# Reading substitutions in a minibinder for amidophosphoribosyltransferase

The target is an amidophosphoribosyltransferase from Pseudobutyrivibrio, possibly a single domain of the full protein.

Target sequence: MTKLLKTIINSAVELLYPKQCMSCGKVLLKIEKEFGFCHLCIKEVKFVGGNSCMRCGKPIADSIDEFCNQCQEKKHYFEQNKGIFIYDGAMKKSMYQFKYANKRRFAEKYGKYAYEKYGKWIENNKIEAIIPVPMHKKKMKRRGYNQAEVFANQLSKMTKIPVAKDVIIRDRETVAMKQLRGAKRKKNLLNAFKVTENIVQFRKVLVVDDIYTTGTTIDEISKALKGGGITEVYSLCICIGKCD

Starting binder, 76 residues: SDEEEVRRMRRFADDIRAKVEKKFIPREVAVDIFEELLEIGDNTGNERVKKLVEETVMRTIEIAFQKKREALAAQQ

Structure prediction before any mutation:
Amino acid sequence: MTKLLKTIINSAVELLYPKQCMSCGKVLLKIEKEFGFCHLCIKEVKFVGGNSCMRCGKPIADSIDEFCNQCQEKKHYFEQNKGIFIYDGAMKKSMYQFKYANKRRFAEKYGKYAYEKYGKWIENNKIEAIIPVPMHKKKMKRRGYNQAEVFANQLSKMTKIPVAKDVIIRDRETVAMKQLRGAKRKKNLLNAFKVTENIVQFRKVLVVDDIYTTGTTIDEISKALKGGGITEVYSLCICIGKCD
Amino acid sequence: SDEEEVRRMRRFADDIRAKVEKKFIPREVAVDIFEELLEIGDNTGNERVKKLVEETVMRTIEIAFQKKREALAAQQ
């Protein structure tokens, strides 16, 4: 009796709220629902391959290099960054909708891809908390939600690792003081993020964000986290992009 | 009592109806409503409440399809 009612409910919800392609918005066929993209758009989705930088996760062409050119020249405060998709083609359209068209539901599928590709990597590194990159207040007003947090919540459900969104915050005064003069601007630029007292319980953490480009944001967060007692910072972004 | 349980379920059903008749509701709201209705039906020993749960589910589904059709028509 309750099982029949539940079946009716599930069928009705599927018809009322059909899954759509995360790039073009076409209602998905049954076989396409597993991928989250229609058969045309999935062909334009580029996954990060096996030949990627051991530091930042960007694709590298030269098979003898373990690190991309930037990571050969510059040390990062994070241990490793991973990305699921290349920020190109169908993924540019998908990420735009996730950011600006209130497509929060996309995070369910992004999280599934993340877990399938990197769940073992997360487990092997003994991650204790998932930390979403805090969103600038101006972006929050425009977008209505933090994309990194929504993604973190989905990954948390599958990995069983808690989300710790209250351990790091953006320092608005650092950004505002770029328009001012003096030595105080230099000091505040070095402290774009600060830790809260909630950080004290973790040693190994996973920072998540929507798009990795230069790694500057992840480095600044990693520096702040390590200054607060974190020993290892890993990161995972939905997309890996070119330089902003 | 059983009668009070029925009255509470009728008030809940009325609240649901008012909400779903207003507009085509988001998926998250619909799922929450159906999960709460299923929980009430599973946890009650009152057959009148069970029947009212079933009626409320079926009516909510009907209204949601009607509101979806109205929303799609308004997009033209």
């Amino acid at each position: 009796m309750t099982k029949l009612l539940k079946t009716i409910i599930n069928s009705a919800v599927e018809l009322l709220y059909p899954k759509q392609c995360m790039s073009c918005g076409k209602v998905l066929l049954k076989i396409e629902k597993e991928f989250g993209f229609c058969h045309l758009c999935i062909k334009e989705v580029k996954f990060v391959g096996g030949n990627s930088c051991m530091r930042c996760g960007k694709p590298i062409a030269d098979s003898i290099d373990e690190f991309c050119n930037q990571c050969q020249e510059k040390k990062h405060y994070f241990e490793q960054n991973k990305g699921i998709f290349i920020y190109d083609g169908a993924m540019k359209k998908s990420m735009y909708q996730f950011k600006y068209a209130n497509k929060r539901r996309f995070a369910e599928k992004y999280g599934k891809y993340a877990y399938e590709k990197y769940g073992k990597w997360i487990e092997n590194n003994k991650i204790e908390a998932i930390i979403p990159v805090p969103m600038h207040k101006k972006k929050m007003k425009r977008r209505g939600y933090n994309q990194a947090e929504v993604f973190a919540n989905q990954l948390s459900k599958m990995t069983k690792i808690p989300v710790a969104k209250d351990v790091i915050i953006r320092d608005r005064e650092t950004v505002a003081m770029k328009q001012l003069r003096g030595a105080k601007r230099k000091k505040n630029l070095l402290n774009a993020f600060k830790v809260t007292e909630n950080i004290v319980q973790f040693r190994k953490v996973l920072v998540v964000d929507d798009i990795y480009t230069t790694g500057t944001t992840i480095d600044e967060i990693s520096k702040a986290l390590k200054g607060g007692g974190i020993t290892e910072v890993y990161s995972l972004c939905i997309c890996i992009g070119k330089c902003d | 009592s059983d009668e009070e349980e029925v009255r509470r379920m009728r008030r809940f059903a009325d609240d649901i109806r008012a909400k779903v008749e207003k507009k085509f509701i988001p998926r998250e709201v619909a799922v929450d409503i159906f999960e709460e209705l299923l929980e009430i039906g599973d946890n009650t020993g009152n057959e009148r409440v069970k029947k009212l749960v079933e009626e409320t589910v079926m009516r909510t589904i009907e209204i949601a399809f009607q509101k979806k059709r109205e929303a799609l028509a308004a997009q033209q």

The site has two parts. The target's N-terminal helix presents a hydrophobic face of L5, I8, I9, A12, V13, L15 and L16, followed by Y17 in a loop. Nearby lies a polar, positively charged stretch comprising N102, K103, R104 and R105. The starting binder lays its second and third helices along the hydrophobic face, with F34, L38, V57, I61 and F65 among the residues in contact.

All structures and binding outcomes here are a computer model's predictions, not measurements. Each mutant is built from the best design so far, called the reference, and compared with it. Substitutions are always in the binder.

## 1. E21R + V29D

The calculation favors E21R + V29D. Binder position 29, in helix 2, has no stable contact as valine, but as aspartate it forms a salt bridge with target R104. Binder E28 also gains a backbone hydrogen bond with R104, and V31 meets target V13, although binder R27 now lies near the like charge of target K19.

Position 21, in helix 1, makes no lasting contact as either residue. The new charge pair is the likeliest source of the gain, but the substitutions are not tested separately. Both enter the reference.

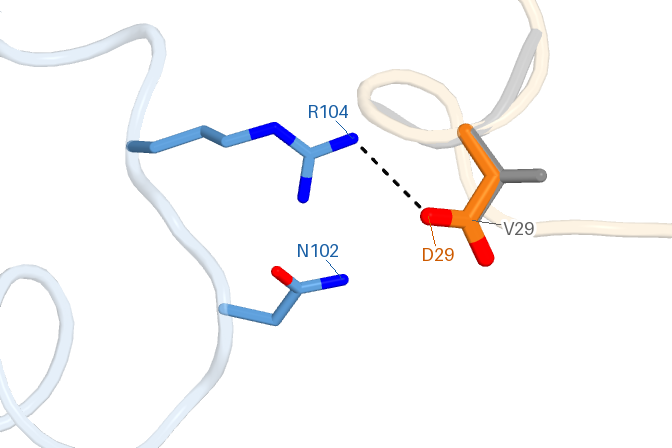
V29D near target N102 and R104, with the old binder overlaid on the new pose, the old side chain gray, the new one orange and target residues blue. These views use one predicted model apiece and draw its polar contacts as dashes; only those that persist from model to model count as bonds in the text.

## 2. D42A + F65M

D42A + F65M comes out behind in the prediction. Binder D42, in helix 2, rests against target T2 and hydrogen-bonds to it, and alanine gives up both interactions. In helix 3, methionine reaches target A12, L15 and L16 just as F65 does. Binder E28 also loses touch with target K103. The missing hydrogen bond is a plausible cost, though the flexible methionine could contribute too.

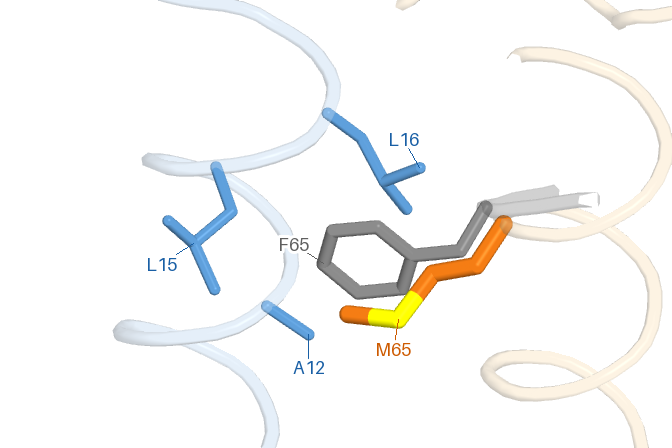
F65M beside target A12, L15 and L16.

## 3. A64I

A64I is disfavored by the calculation. Alanine and isoleucine at this helix 3 position both touch target L16, so the extra bulk finds no new partner. Meanwhile, binder F24 loses its own contact with L16, which suggests that the branched side chain crowds a space shared with its neighbors.

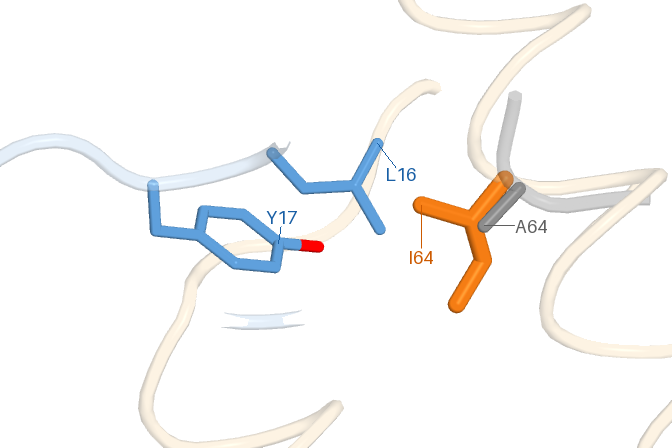
A64I with target L16 and Y17.

## 4. A30V

The prediction puts A30V behind the reference. Position 30, in helix 2, lies against target Y17 before and after, and binder R27 even gains a contact with target V13. These contacts do not explain the decline. One possibility is that alanine already fills the room available beside the tyrosine ring.

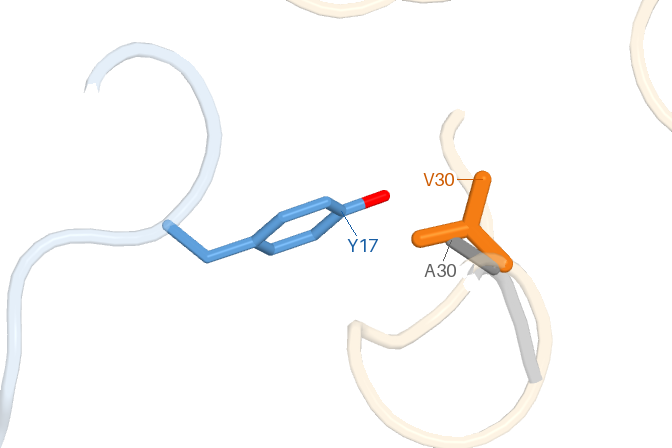
A30V next to target Y17.

## 5. I25Q

I25Q leaves the prediction essentially unchanged. This binder loop residue hydrogen-bonds to target Y17 through its backbone, and glutamine does the same. A main-chain bond can survive a change of side chain, which may be why a polar residue serves as well as a hydrophobic one. The reference keeps I25.

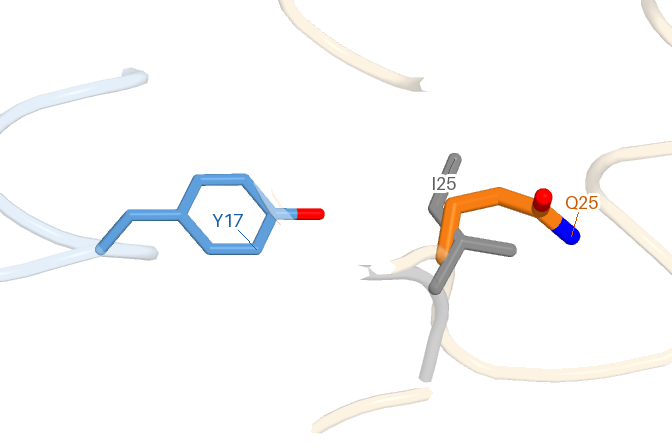
I25Q alongside target Y17.

## 6. F65L

With F65L, the binder comes out behind in the prediction. The phenylalanine spans target A12, L15 and L16, whereas leucine holds on to L15 and L16 but no longer reaches A12. That describes the structural change, but one mutant cannot establish that the lost contact causes the decline.

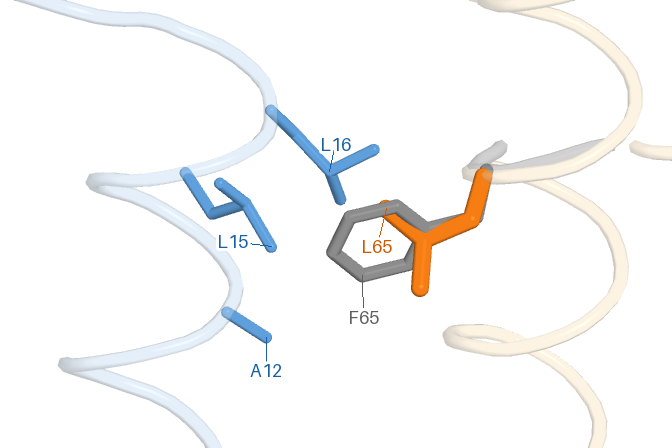
F65L facing target A12, L15 and L16.

## 7. F65W

The calculation rates F65W about level with the reference. Like leucine, tryptophan touches target L15 and L16 and misses A12. Since the same contacts accompany different outcomes, losing A12 cannot by itself account for the leucine result. F65 stays.

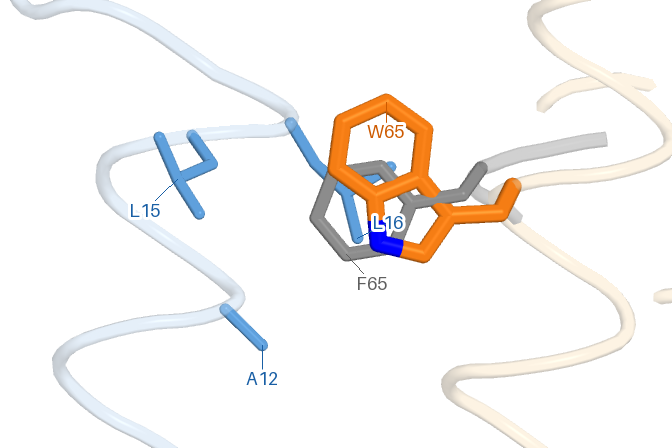
F65W with target A12, L15 and L16.

## 8. D29N + A30L

D29N + A30L is disfavored in the calculation. Asparagine resembles aspartate in shape but has no charge, so the salt bridge to target R104 disappears, leaving only a glancing contact with N102. Leucine at 30 still meets target Y17. Binder R27 picks up target V13 and R105, but E28 loses its contacts with K103 and R105 and its backbone bond to R104.

Weaker engagement of the basic stretch is a reasonable explanation. However, valine at 30 is disfavored on its own, so the leucine may share responsibility.

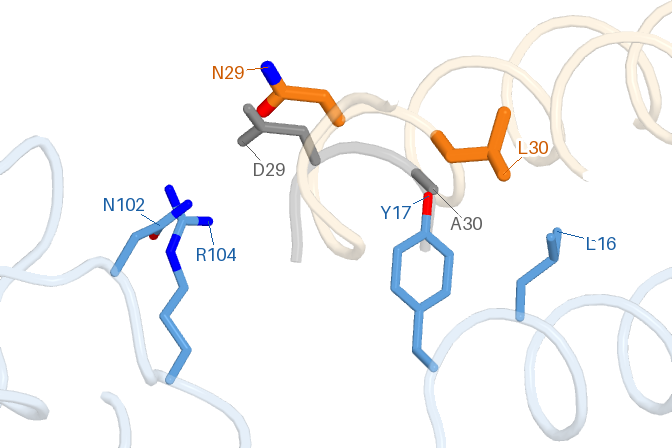
D29N + A30L among target L16, Y17, N102 and R104.

## 9. P26M

P26M comes out ahead in the prediction. The proline, in the binder loop just before helix 2, only grazes target Y17. Methionine extends to target N102 and K103. A long, flexible side chain can lie along the nonpolar portions of polar residues, and this added surface probably explains the gain, though removing proline also frees the backbone. M26 joins the reference.

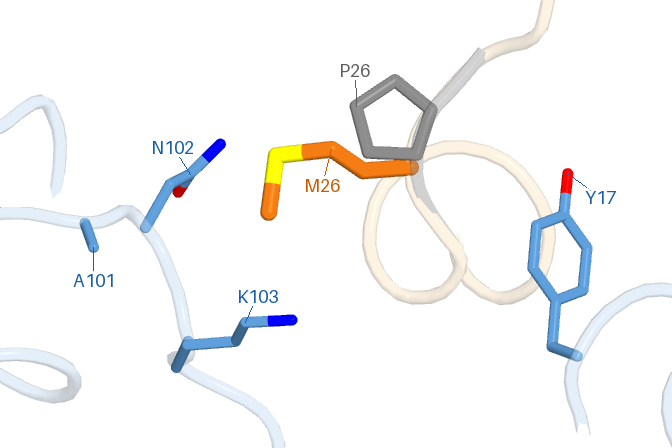
P26M amid target Y17, A101, N102 and K103.

## 10. F24Y

For F24Y, the calculation shows no clear preference. In the binder loop, F24 nestles against target L16 and Y17. Tyrosine keeps the Y17 contact and forms a hydrogen bond to the backbone of L16. Binder R27 gains a salt bridge with target E14, a bond to the Y17 backbone and a contact with K19.

In exchange, binder I25 loses its backbone bond to Y17, and K68 its bond to the L16 backbone. The gains and losses appear to cancel, and F24 is retained.

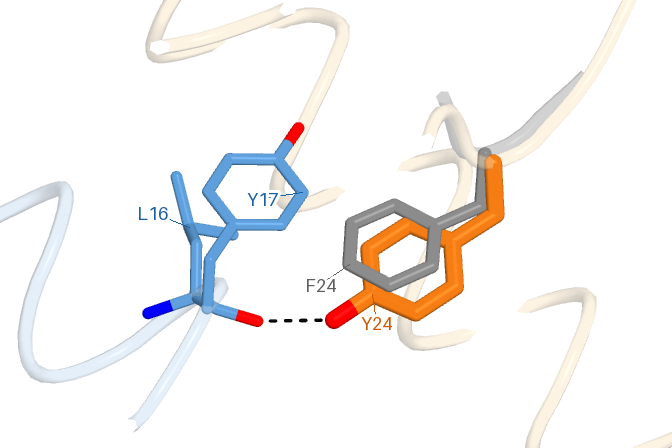
F24Y beside target L16 and Y17.

## 11. D32Q

The calculation disfavors D32Q. From helix 2, binder D32 forms salt bridges with target R104 and R105, while neutral glutamine makes no persistent contact. Binder E28 also loses K103 and its backbone bond to R104. Binder R27 gains a contact with R105 and is no longer close to K19, but this does not compensate. As a single substitution, D32Q is good evidence that this part of the target prefers an acidic partner.

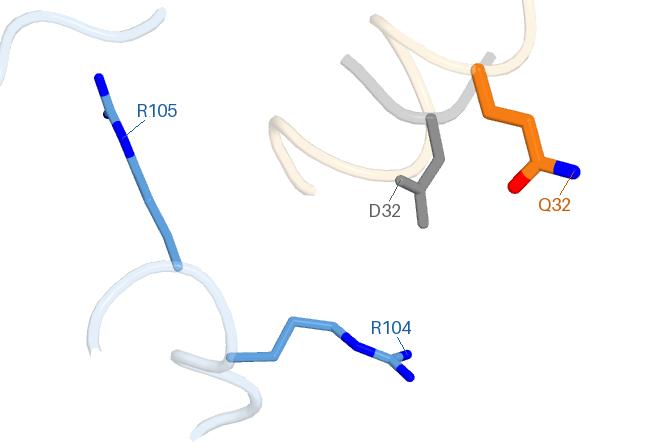
D32Q opposite target R104 and R105.

## 12. F65T

F65T is neither favored nor disfavored. The small threonine merely brushes target L16, giving up the ring's contacts with A12 and L15. Binder A64 also loses L16, while V53 gains target M1. The contacts do not explain why threonine is tolerated when leucine, tried on an earlier reference, is not. Position 65 follows no simple rule of size or hydrophobicity, and phenylalanine remains.

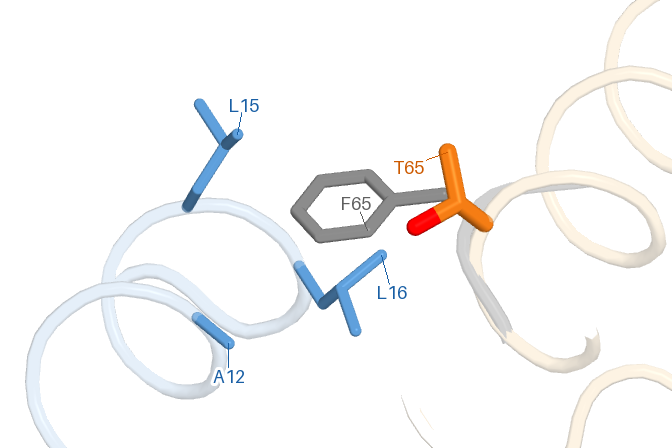
F65T near target A12, L15 and L16.

## 13. F24M + E28P

F24M + E28P falls far behind in the prediction. Methionine at 24 keeps no steady hold on target L16 or Y17. Binder E28, near the start of helix 2, lies along target K103, R104 and R105; proline retains the R104 contact and backbone bond but loses the rest, along with the negative charge.

Binder M26 also leaves target N102, and I25 trades its bond to Y17 for simple contact. New bonds from binder R27 to target E14 and Y17 do not rescue the design. The loop and the start of the helix seem to be disturbed together, and either substitution could be responsible.

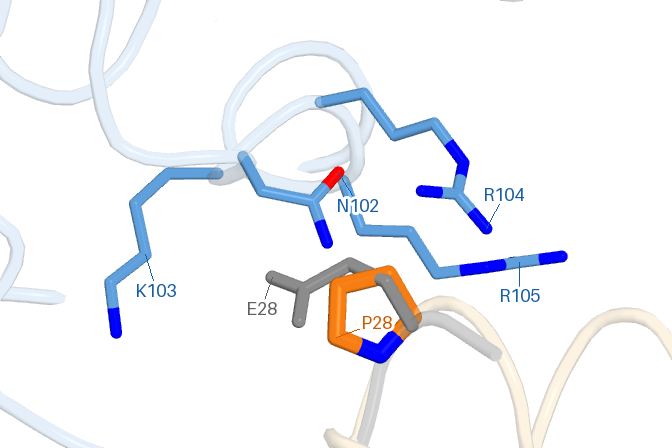
E28P with target N102, K103, R104 and R105.

## 14. E28H + M58K

E28H + M58K is strongly disfavored by the calculation. Histidine hydrogen-bonds to target N102 and still touches R105, but gives up K103 and R104. In helix 3, binder M58 rests on target I8, whereas lysine, whose charge suits a hydrophobic face poorly, makes no stable contact.

Binder F24 loses target L16, and M26, I25 and R27 change contacts as in the preceding mutant. Both large declines involve replacing E28, which suggests that the glutamate matters, but neither isolates it.

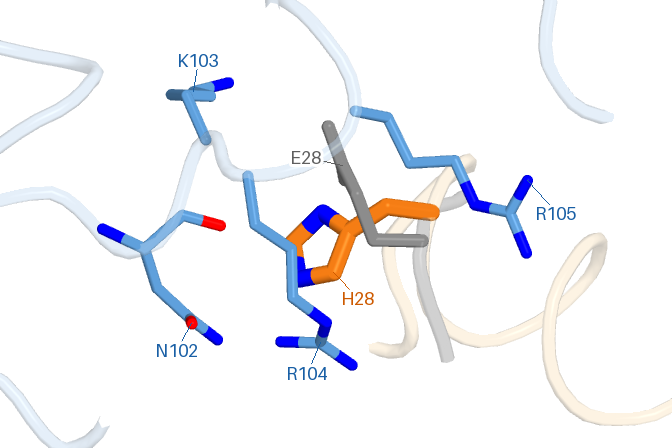
E28H with target N102, K103, R104 and R105.

## 15. M58I

M58I comes out roughly even with the reference. The shorter isoleucine only skims target I8, where methionine makes fuller contact. Close contact at this spot therefore seems dispensable, at least when the side chain remains hydrophobic. The reference keeps M58.

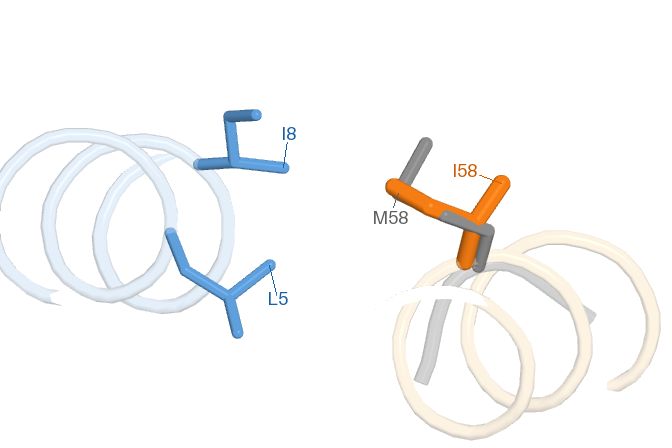
M58I near target L5 and I8.

## 16. V31L

V31L is favored by the calculation. In helix 2, valine and leucine both sit against target V13 and R105, between the hydrophobic face and the basic stretch. No new partner appears, and binder E54 loses target M1, so the contacts alone do not explain the gain. Leucine may fill the space more snugly, and it generally suits a helix better than valine. L31 is carried forward.

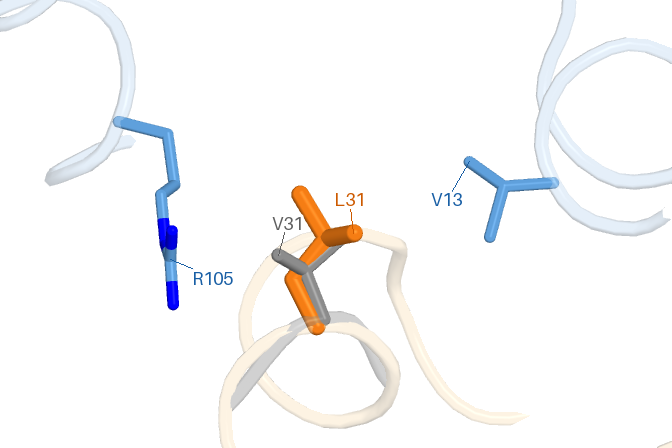
V31L beside target V13 and R105.

## What this target wants from a binder

The best design carries E21R + P26M + V29D + V31L. It comes out far ahead of the starting binder in the prediction, and its interface is modelled with confidence.

Final sequence: SDEEEVRRMRRFADDIRAKVRKKFIMREDALDIFEELLEIGDNTGNERVKKLVEETVMRTIEIAFQKKREALAAQQ

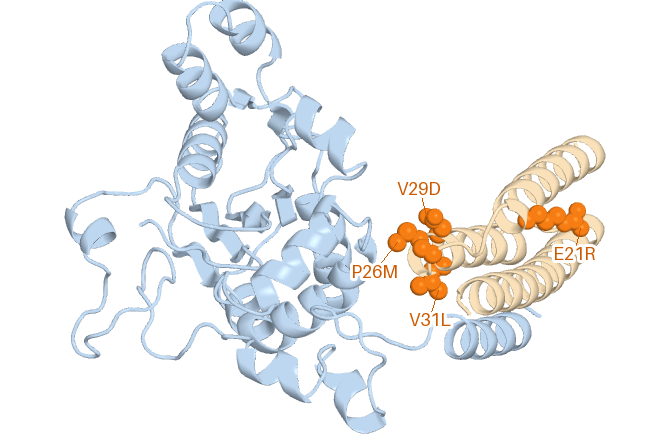
The whole final complex, with the target pale blue, the binder pale orange and side chains that differ from the start as orange spheres.

The predictions favor an acidic patch on binder helix 2 facing target R104 and R105. D29, D32 and E35 form salt bridges there, with E28 lying alongside, and the clearest evidence is for D32. Close by, they favor methionine at 26, which touches target N102 in the final model, and leucine at 31.

Along the target's N-terminal helix, the modelled interface rests on hydrophobic binder residues F34, L38, V57 and I61, which are not varied here. Binder D42 bonds to target T2 at one end, and K68 to the backbone of L15 and L16 at the other. Around target L16 and Y17, the calculation prefers alanine at 30 and 64 and accepts either phenylalanine or tyrosine at 24. Positions 25, 58 and 65 allow some variation, although no replacement tried there comes out ahead.

The predictions argue against neutralizing the acidic patch, enlarging either alanine or placing leucine at 65. Replacing E28 or D42, removing the ring at 24 and putting a charge at 58 also look risky, though each is seen only in combination with another substitution.